Side-chain swaps in a minibinder against V-type sodium ATPase subunit G

The target is subunit G of a V-type sodium ATPase from Bacillota, or possibly one domain of it. Its binding site is a largely hydrophobic surface formed by strands and the helices and loops around them.

Target sequence: MYKAAVIGRHDDILAYKAVGLTAYNIEEAEFKDIVKILEKQQYAVIFVTEEIYEQNSEAIDKYTDQVLPAFIAIPGMKGTTGIGMMNIRKCTERAIGADINITE

Starting minibinder, 85 residues: SKKTRAEQFKALVASLQNGASREEAIRMMRALGLDQETIDEVVELLEPFLGNPNNPSAEFVIKLAKAIKILLEGMADFFKEVANN

At the outset, the binder's first helix lays Phe9, Lys10 and Val13 against target Ile72, while its Gln17 hydrogen-bonds to the backbone of target Ala73. The fourth helix runs from target Met77 and Tyr16, past Phe47, to Tyr2 and Leu68.

All structures and effects on binding here are computed predictions, not measurements. Each design is made from and compared with the reference, which begins as the starting sequence and is replaced whenever a design improves on it.

1. In this model, A58L appears to leave the binder worse at binding the target. Binder Ala58, early in the fourth helix, only grazes target Met77. Leucine may be too long for this spot, but the variant cannot be placed reliably on the target, so there are no new contacts to check that against. Alanine stays.

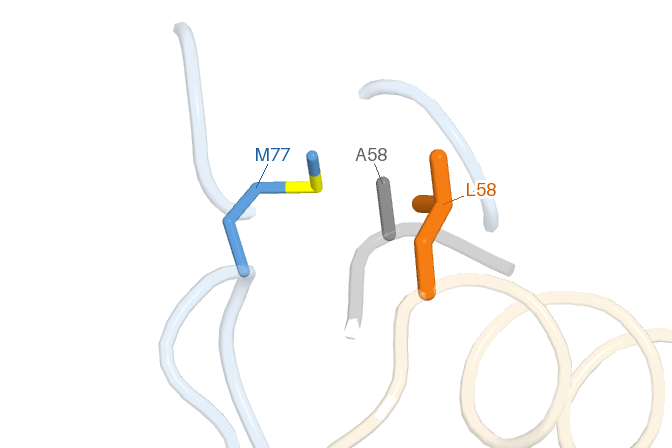
A58L beside target Met77, with the old side chain in gray, the new one in orange and the target in blue. In every panel, a dashed line is a polar contact in that particular model; only those that persist from model to model count as bonds in the text.

2. Against the reference, R27F likely wins on predicted binding. Position 27 lies in the binder's second helix, and neither arginine nor phenylalanine keeps up any contact with the target. The ring might help the binder's own packing, but the interface does not explain the gain. The swap is carried forward.

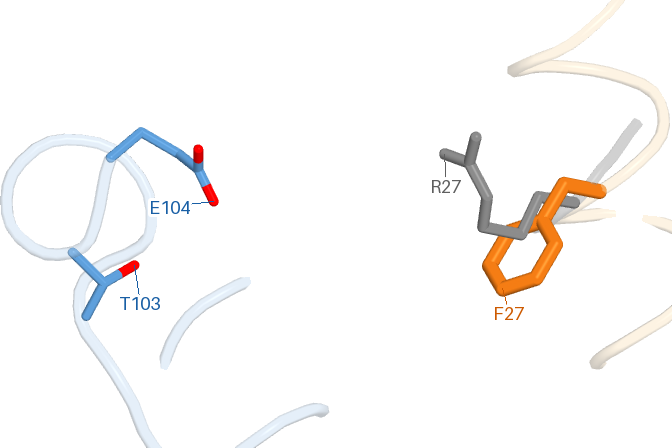
R27F, shown with target Thr103 and Glu104.

3. K10H is predicted to be unfavorable for binding. Binder Lys10 lies against target Ile72, and histidine keeps that contact while also reaching target Cys91. The added contact does not help overall, perhaps because a flexible aliphatic stem suits this hydrophobic patch better than a rigid, polar ring. The reference keeps lysine.

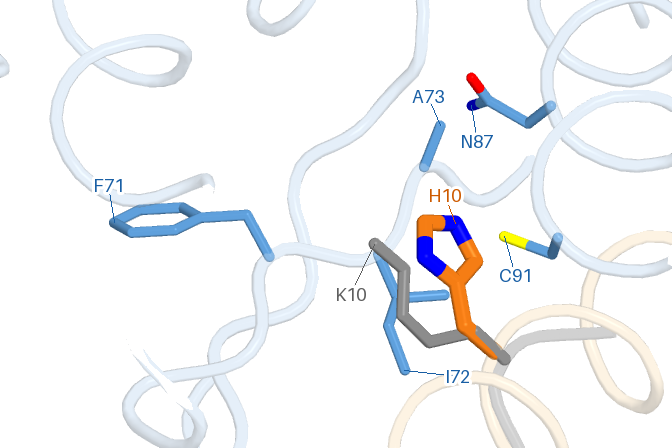
K10H among target Phe71, Ile72, Ala73, Asn87 and Cys91.

4. Variant N55Q+A83V behaves as an improved binder in the model. Binder loop residue 55 has no lasting target contact before or after. Near the binder's C-terminus, Ala83 brushes target Leu68, whereas valine also lightly meets Tyr2, Gln42 and Ala44. The pose shifts, and binder Ala14 leaves target Ile88. Valine may fill the edge of the site better, but neither swap can be credited alone. Both enter the reference.

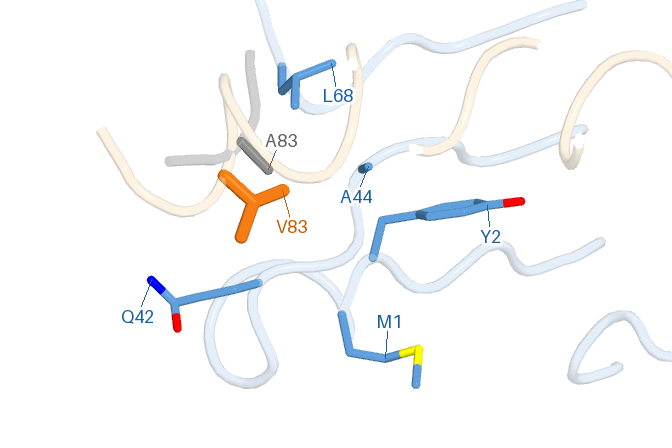
A83V with target Met1, Tyr2, Gln42, Ala44 and Leu68.

5. K80D appears to strengthen modelled binding. Lys80, late in the binder's fourth helix, only skims target Met1 and Tyr2. Aspartate settles against both and hydrogen-bonds to the Tyr2 backbone, while binder Gln17 gains contact with target Ile74. A short carboxylate can accept a bond from a backbone amide, which lysine cannot, and that plausibly suits the target's N-terminus. Asp80 is kept.

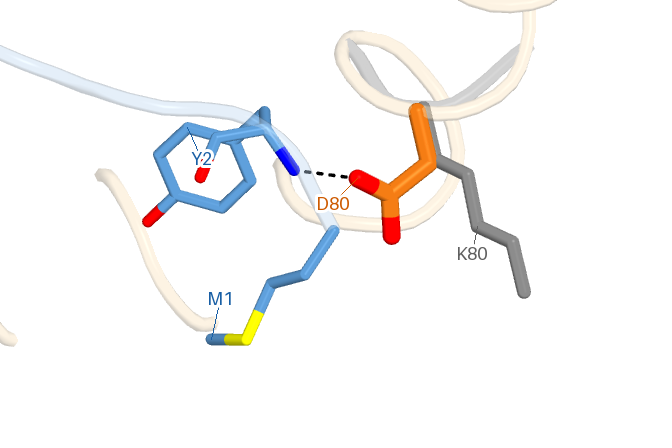
K80D at target Met1 and Tyr2, with the old binder laid onto the new pose.

6. Against the reference, I62Y likely ties on predicted binding. In the binder's fourth helix, Ile62 makes glancing contact with target Ala15, and tyrosine rests against it more fully. Covering a little more of so small a side chain seems to add nothing useful, and isoleucine stays.

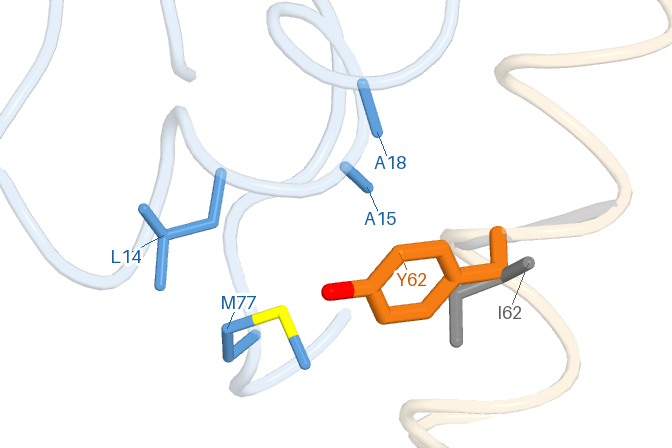
I62Y near target Leu14, Ala15, Ala18 and Met77, with the old binder superposed on the new pose.

7. The computed effect of K69F on binding is unfavorable. Midway along the binder's fourth helix, lysine and phenylalanine both lean on target Val19, so the ring finds no new partner. Elsewhere, binder Gln17 loses target Ile74. The lysine stem may already supply the hydrophobic contact needed here, with a tip better suited to solvent. The swap is dropped.

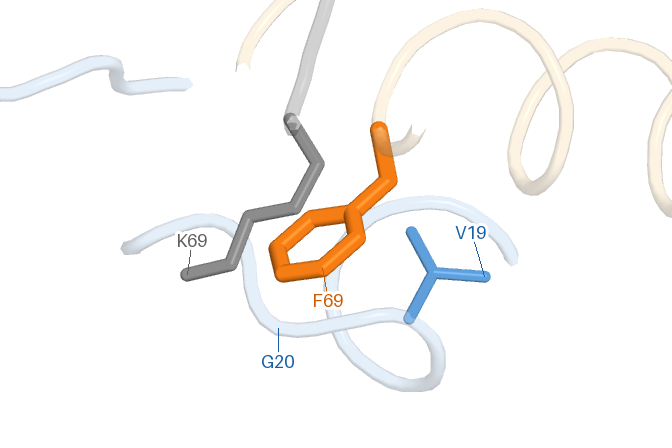
K69F beside target Val19 and Gly20.

8. Variant A58P is modelled as an improved binder. The light touch of binder Ala58 on target Met77 becomes proper packing with proline. The pose shifts, and binder Gln17 gives up target Ile74. Proline is often comfortable in the first turn of a helix, and its compact ring may meet the methionine without needing the room that leucine would. This design becomes the reference.

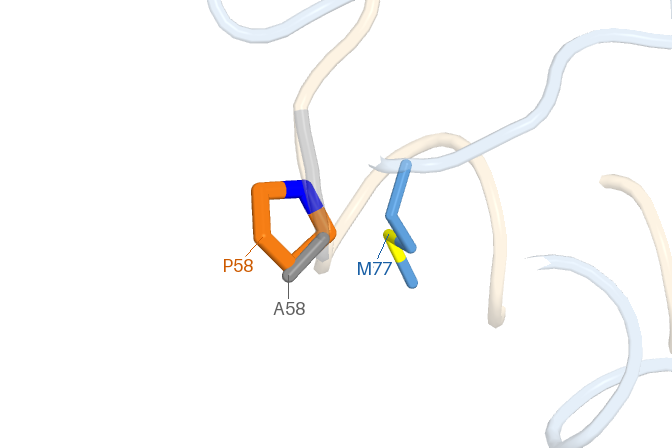
A58P next to target Met77.

9. In this model, A76K appears to weaken binding. Ala76 in the binder's fourth helix sits against target Tyr2, and lysine extends the contact to Met1. Binder Gln17 regains target Ile74, but binder Lys3 loses a hydrogen bond to the backbone of target Gln66. The longer side chain may disturb how the binder is seated. Alanine is retained.

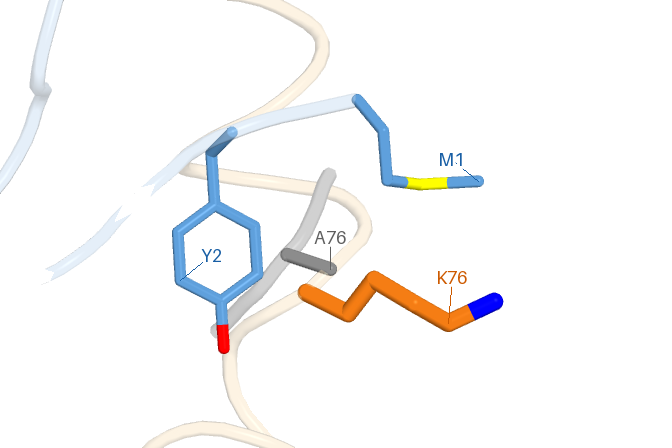
A76K with target Met1 and Tyr2.

10. Against the reference, Q17Y+D80E likely loses on predicted binding. Binder Tyr17 spreads over target Glu50, Ala73, Ile74 and Pro75 but lacks glutamine's hydrogen bond to the Ala73 backbone. Binder Glu80 keeps aspartate's contacts and adds a bond to the backbone of target Met1. Binder Lys3 also loses its bond to target Gln66. The lost bonds may outweigh the gains, though the swaps cannot be judged separately. Neither is kept.

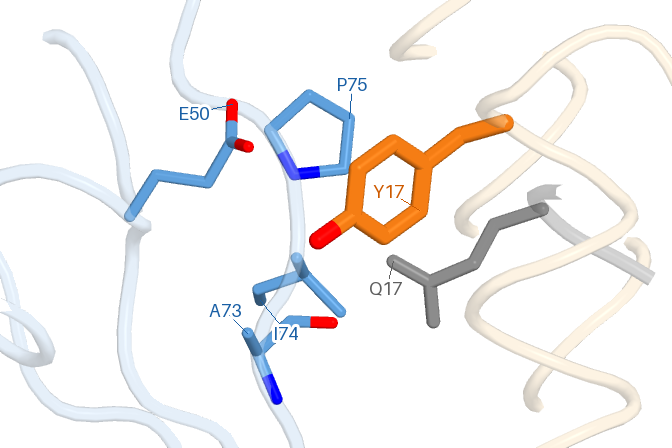
Q17Y among target Glu50, Ala73, Ile74 and Pro75.

11. V61A is predicted to be strongly unfavorable for binding. Val61, in the binder's fourth helix, nestles among target Tyr16, Pro75 and Met77, while alanine scarcely reaches Tyr16 and Pro75. The losses spread: binder Ala65 leaves target Val19, binder Val83 leaves target Ala44, and binder Lys3 no longer bonds to target Gln66. Valine probably fills a hydrophobic hollow that helps seat the whole helix, and it stays.

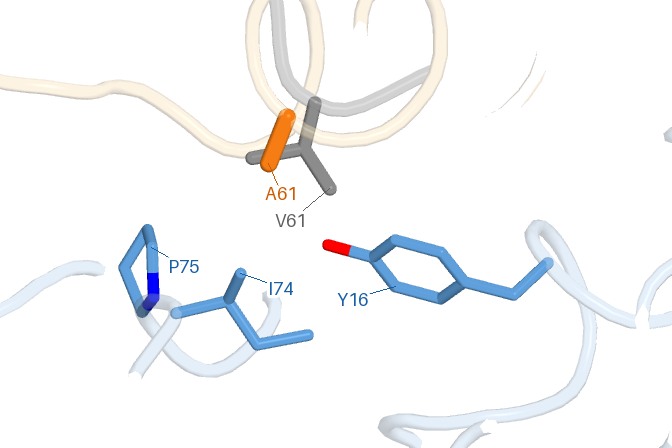
V61A with target Tyr16, Ile74 and Pro75, the old binder overlaid on the new pose.

12. Variant D80M behaves as a compromised binder in the model. Methionine still lies against target Met1 and Tyr2, but the hydrogen bond from binder Asp80 to the Tyr2 backbone is gone. Together with the lysine comparison, this suggests that aspartate's polar interaction matters beyond simple contact. The reference is unchanged.

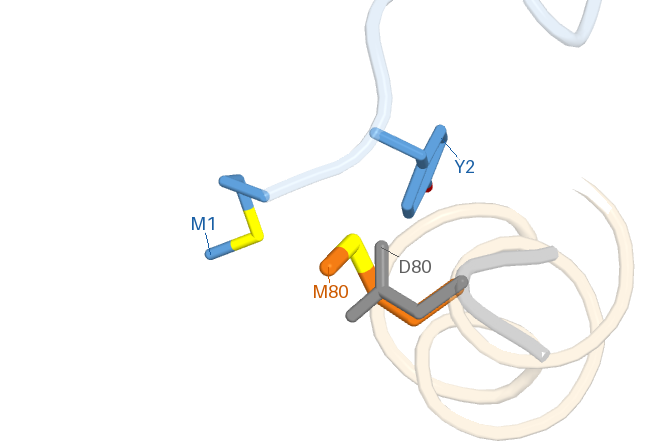
D80M beside target Met1 and Tyr2.

13. In this model, A65W appears to leave the binder far worse at binding. Ala65, in the binder's fourth helix, fits against target Ala15, Tyr16 and Val19. Tryptophan trades Val19 for Met77 and hydrogen-bonds to Tyr16, but the pose shifts, binder Val61 loses target Tyr16, and binder Lys3 loses its bond to target Gln66. The indole seems too bulky for such closely apposed helices, and it is not kept.

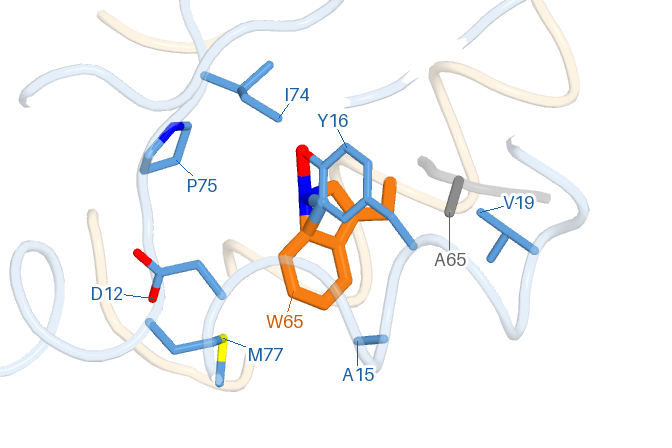
A65W amid target Ala15, Tyr16, Val19, Met77 and their neighbours.

14. Against the reference, A65V+D80V likely loses heavily on predicted binding. Binder Val65 meets the same target residues as alanine, while Val80 stays against target Met1 and Tyr2 without the backbone hydrogen bond. Binder Lys3 loses its bonds to the backbone of target Thr64 and Gln66, and its contact with Val67. Crowding at 65 and the missing bond at 80 would both fit earlier designs, but their shares are unknown. Both swaps are discarded.

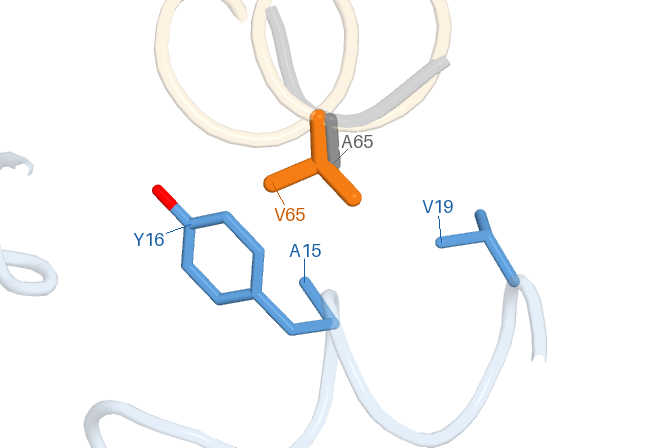
A65V facing target Ala15, Tyr16 and Val19, with the old binder laid onto the new pose.

15. The computed effect of K69I+F78A+F79L on binding is strongly unfavorable. In the reference's fourth helix, Lys69 rests on target Val19, Phe78 grazes target Val67, and Phe79 sits among target Tyr2, Ala44, Val45 and Leu68. The variant has no trustworthy placement, so its contacts are unknown. Losing the well-surrounded Phe79 ring is a natural suspect, but nothing isolates it. None of these swaps is adopted.

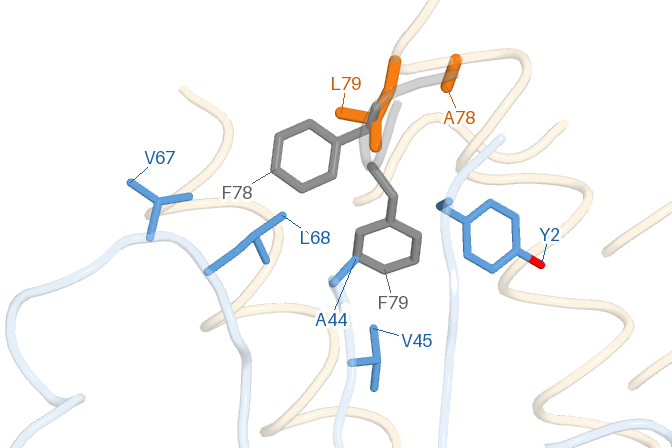
F78A+F79L near target Tyr2, Ala44, Val45, Val67 and Leu68, with the variant laid onto the earlier design's pose.

16. Variant L72F is modelled as a severely compromised binder. Leu72, in the binder's fourth helix, contacts target Tyr2, Val45 and Phe47, and its backbone hydrogen-bonds to Tyr2. Phenylalanine loses that bond and Phe47, meeting target Lys3 and Ala4 instead, and binder Asp80 slips off target Met1. Binder Thr4 gains target Ala95 and binder Glu7 forms a salt bridge with target Arg94, without making up the loss. The flat ring probably fits less well than branched leucine, which stays.

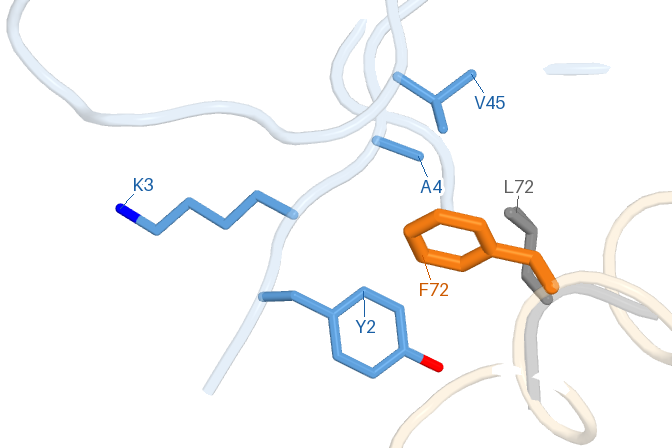
L72F with target Tyr2, Lys3, Ala4 and Val45, the old binder superposed on the new pose.

17. In this model, R5T+A6V+P56K appears to improve binding. In the binder's first helix, residue 5 has no persistent target contact either way, while Val6 extends alanine's light touch on target Val67 to Leu68 and Ala70. Binder loop residue Pro56 only brushes target Thr80, whereas lysine hydrogen-bonds to its backbone. Binder Lys2 and Val82 both lose target Val67. The new bond and broader hydrophobic contact may each help, but they are not tested apart. All three swaps are kept.

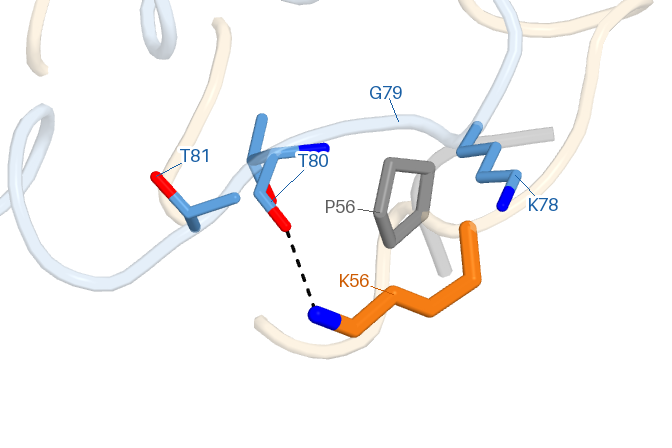
P56K by target Lys78, Gly79, Thr80 and Thr81, with the old binder overlaid on the new pose.

Design 17 is the best overall, carrying R5T+A6V+R27F+N55Q+P56K+A58P+K80D+A83V. It is predicted to bind far better than the start, and its interface is modelled with confidence.

Final sequence: SKKTTVEQFKALVASLQNGASREEAIFMMRALGLDQETIDEVVELLEPFLGNPNQKSPEFVIKLAKAIKILLEGMADFFDEVVNN

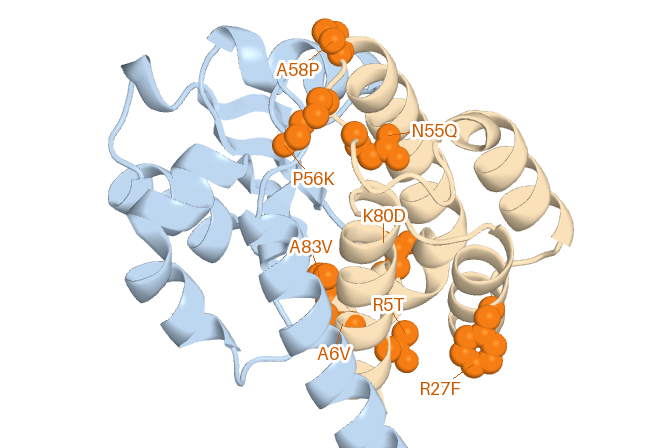
The final complex, with the target pale blue, the binder pale orange and side chains that differ from the start as orange spheres.

The predictions favor a closely fitted hydrophobic face on the binder's fourth helix. That means valine at 61 against target Tyr16, Pro75 and Met77, leucine at 72 against target Tyr2 and Phe47, and small alanines at 65 and 76. Binder Phe79 fills the patch around target Val45 and Leu68, though it is never changed alone. From the first helix, Phe9, Lys10 and Val13 cover target Ile72.

Around this core, the predictions favor a compact proline at binder position 58 and polar side chains that reach exposed target backbone. Binder Asp80, bonding to target Tyr2, is the best-supported case. Binder Lys3, Gln17 and Lys56 make similar bonds whose individual worth is untested, while Phe27 helps for reasons the contacts do not show.

The changes to avoid, on these predictions, are shrinking binder Val61, adding bulk at 65 or 76, putting leucine at 58, placing rings at 10, 69 or 72, and making 80 hydrophobic. Several of these touch new target residues and still fare worse, so fit and preserved backbone hydrogen bonds look like better guides than added contact alone.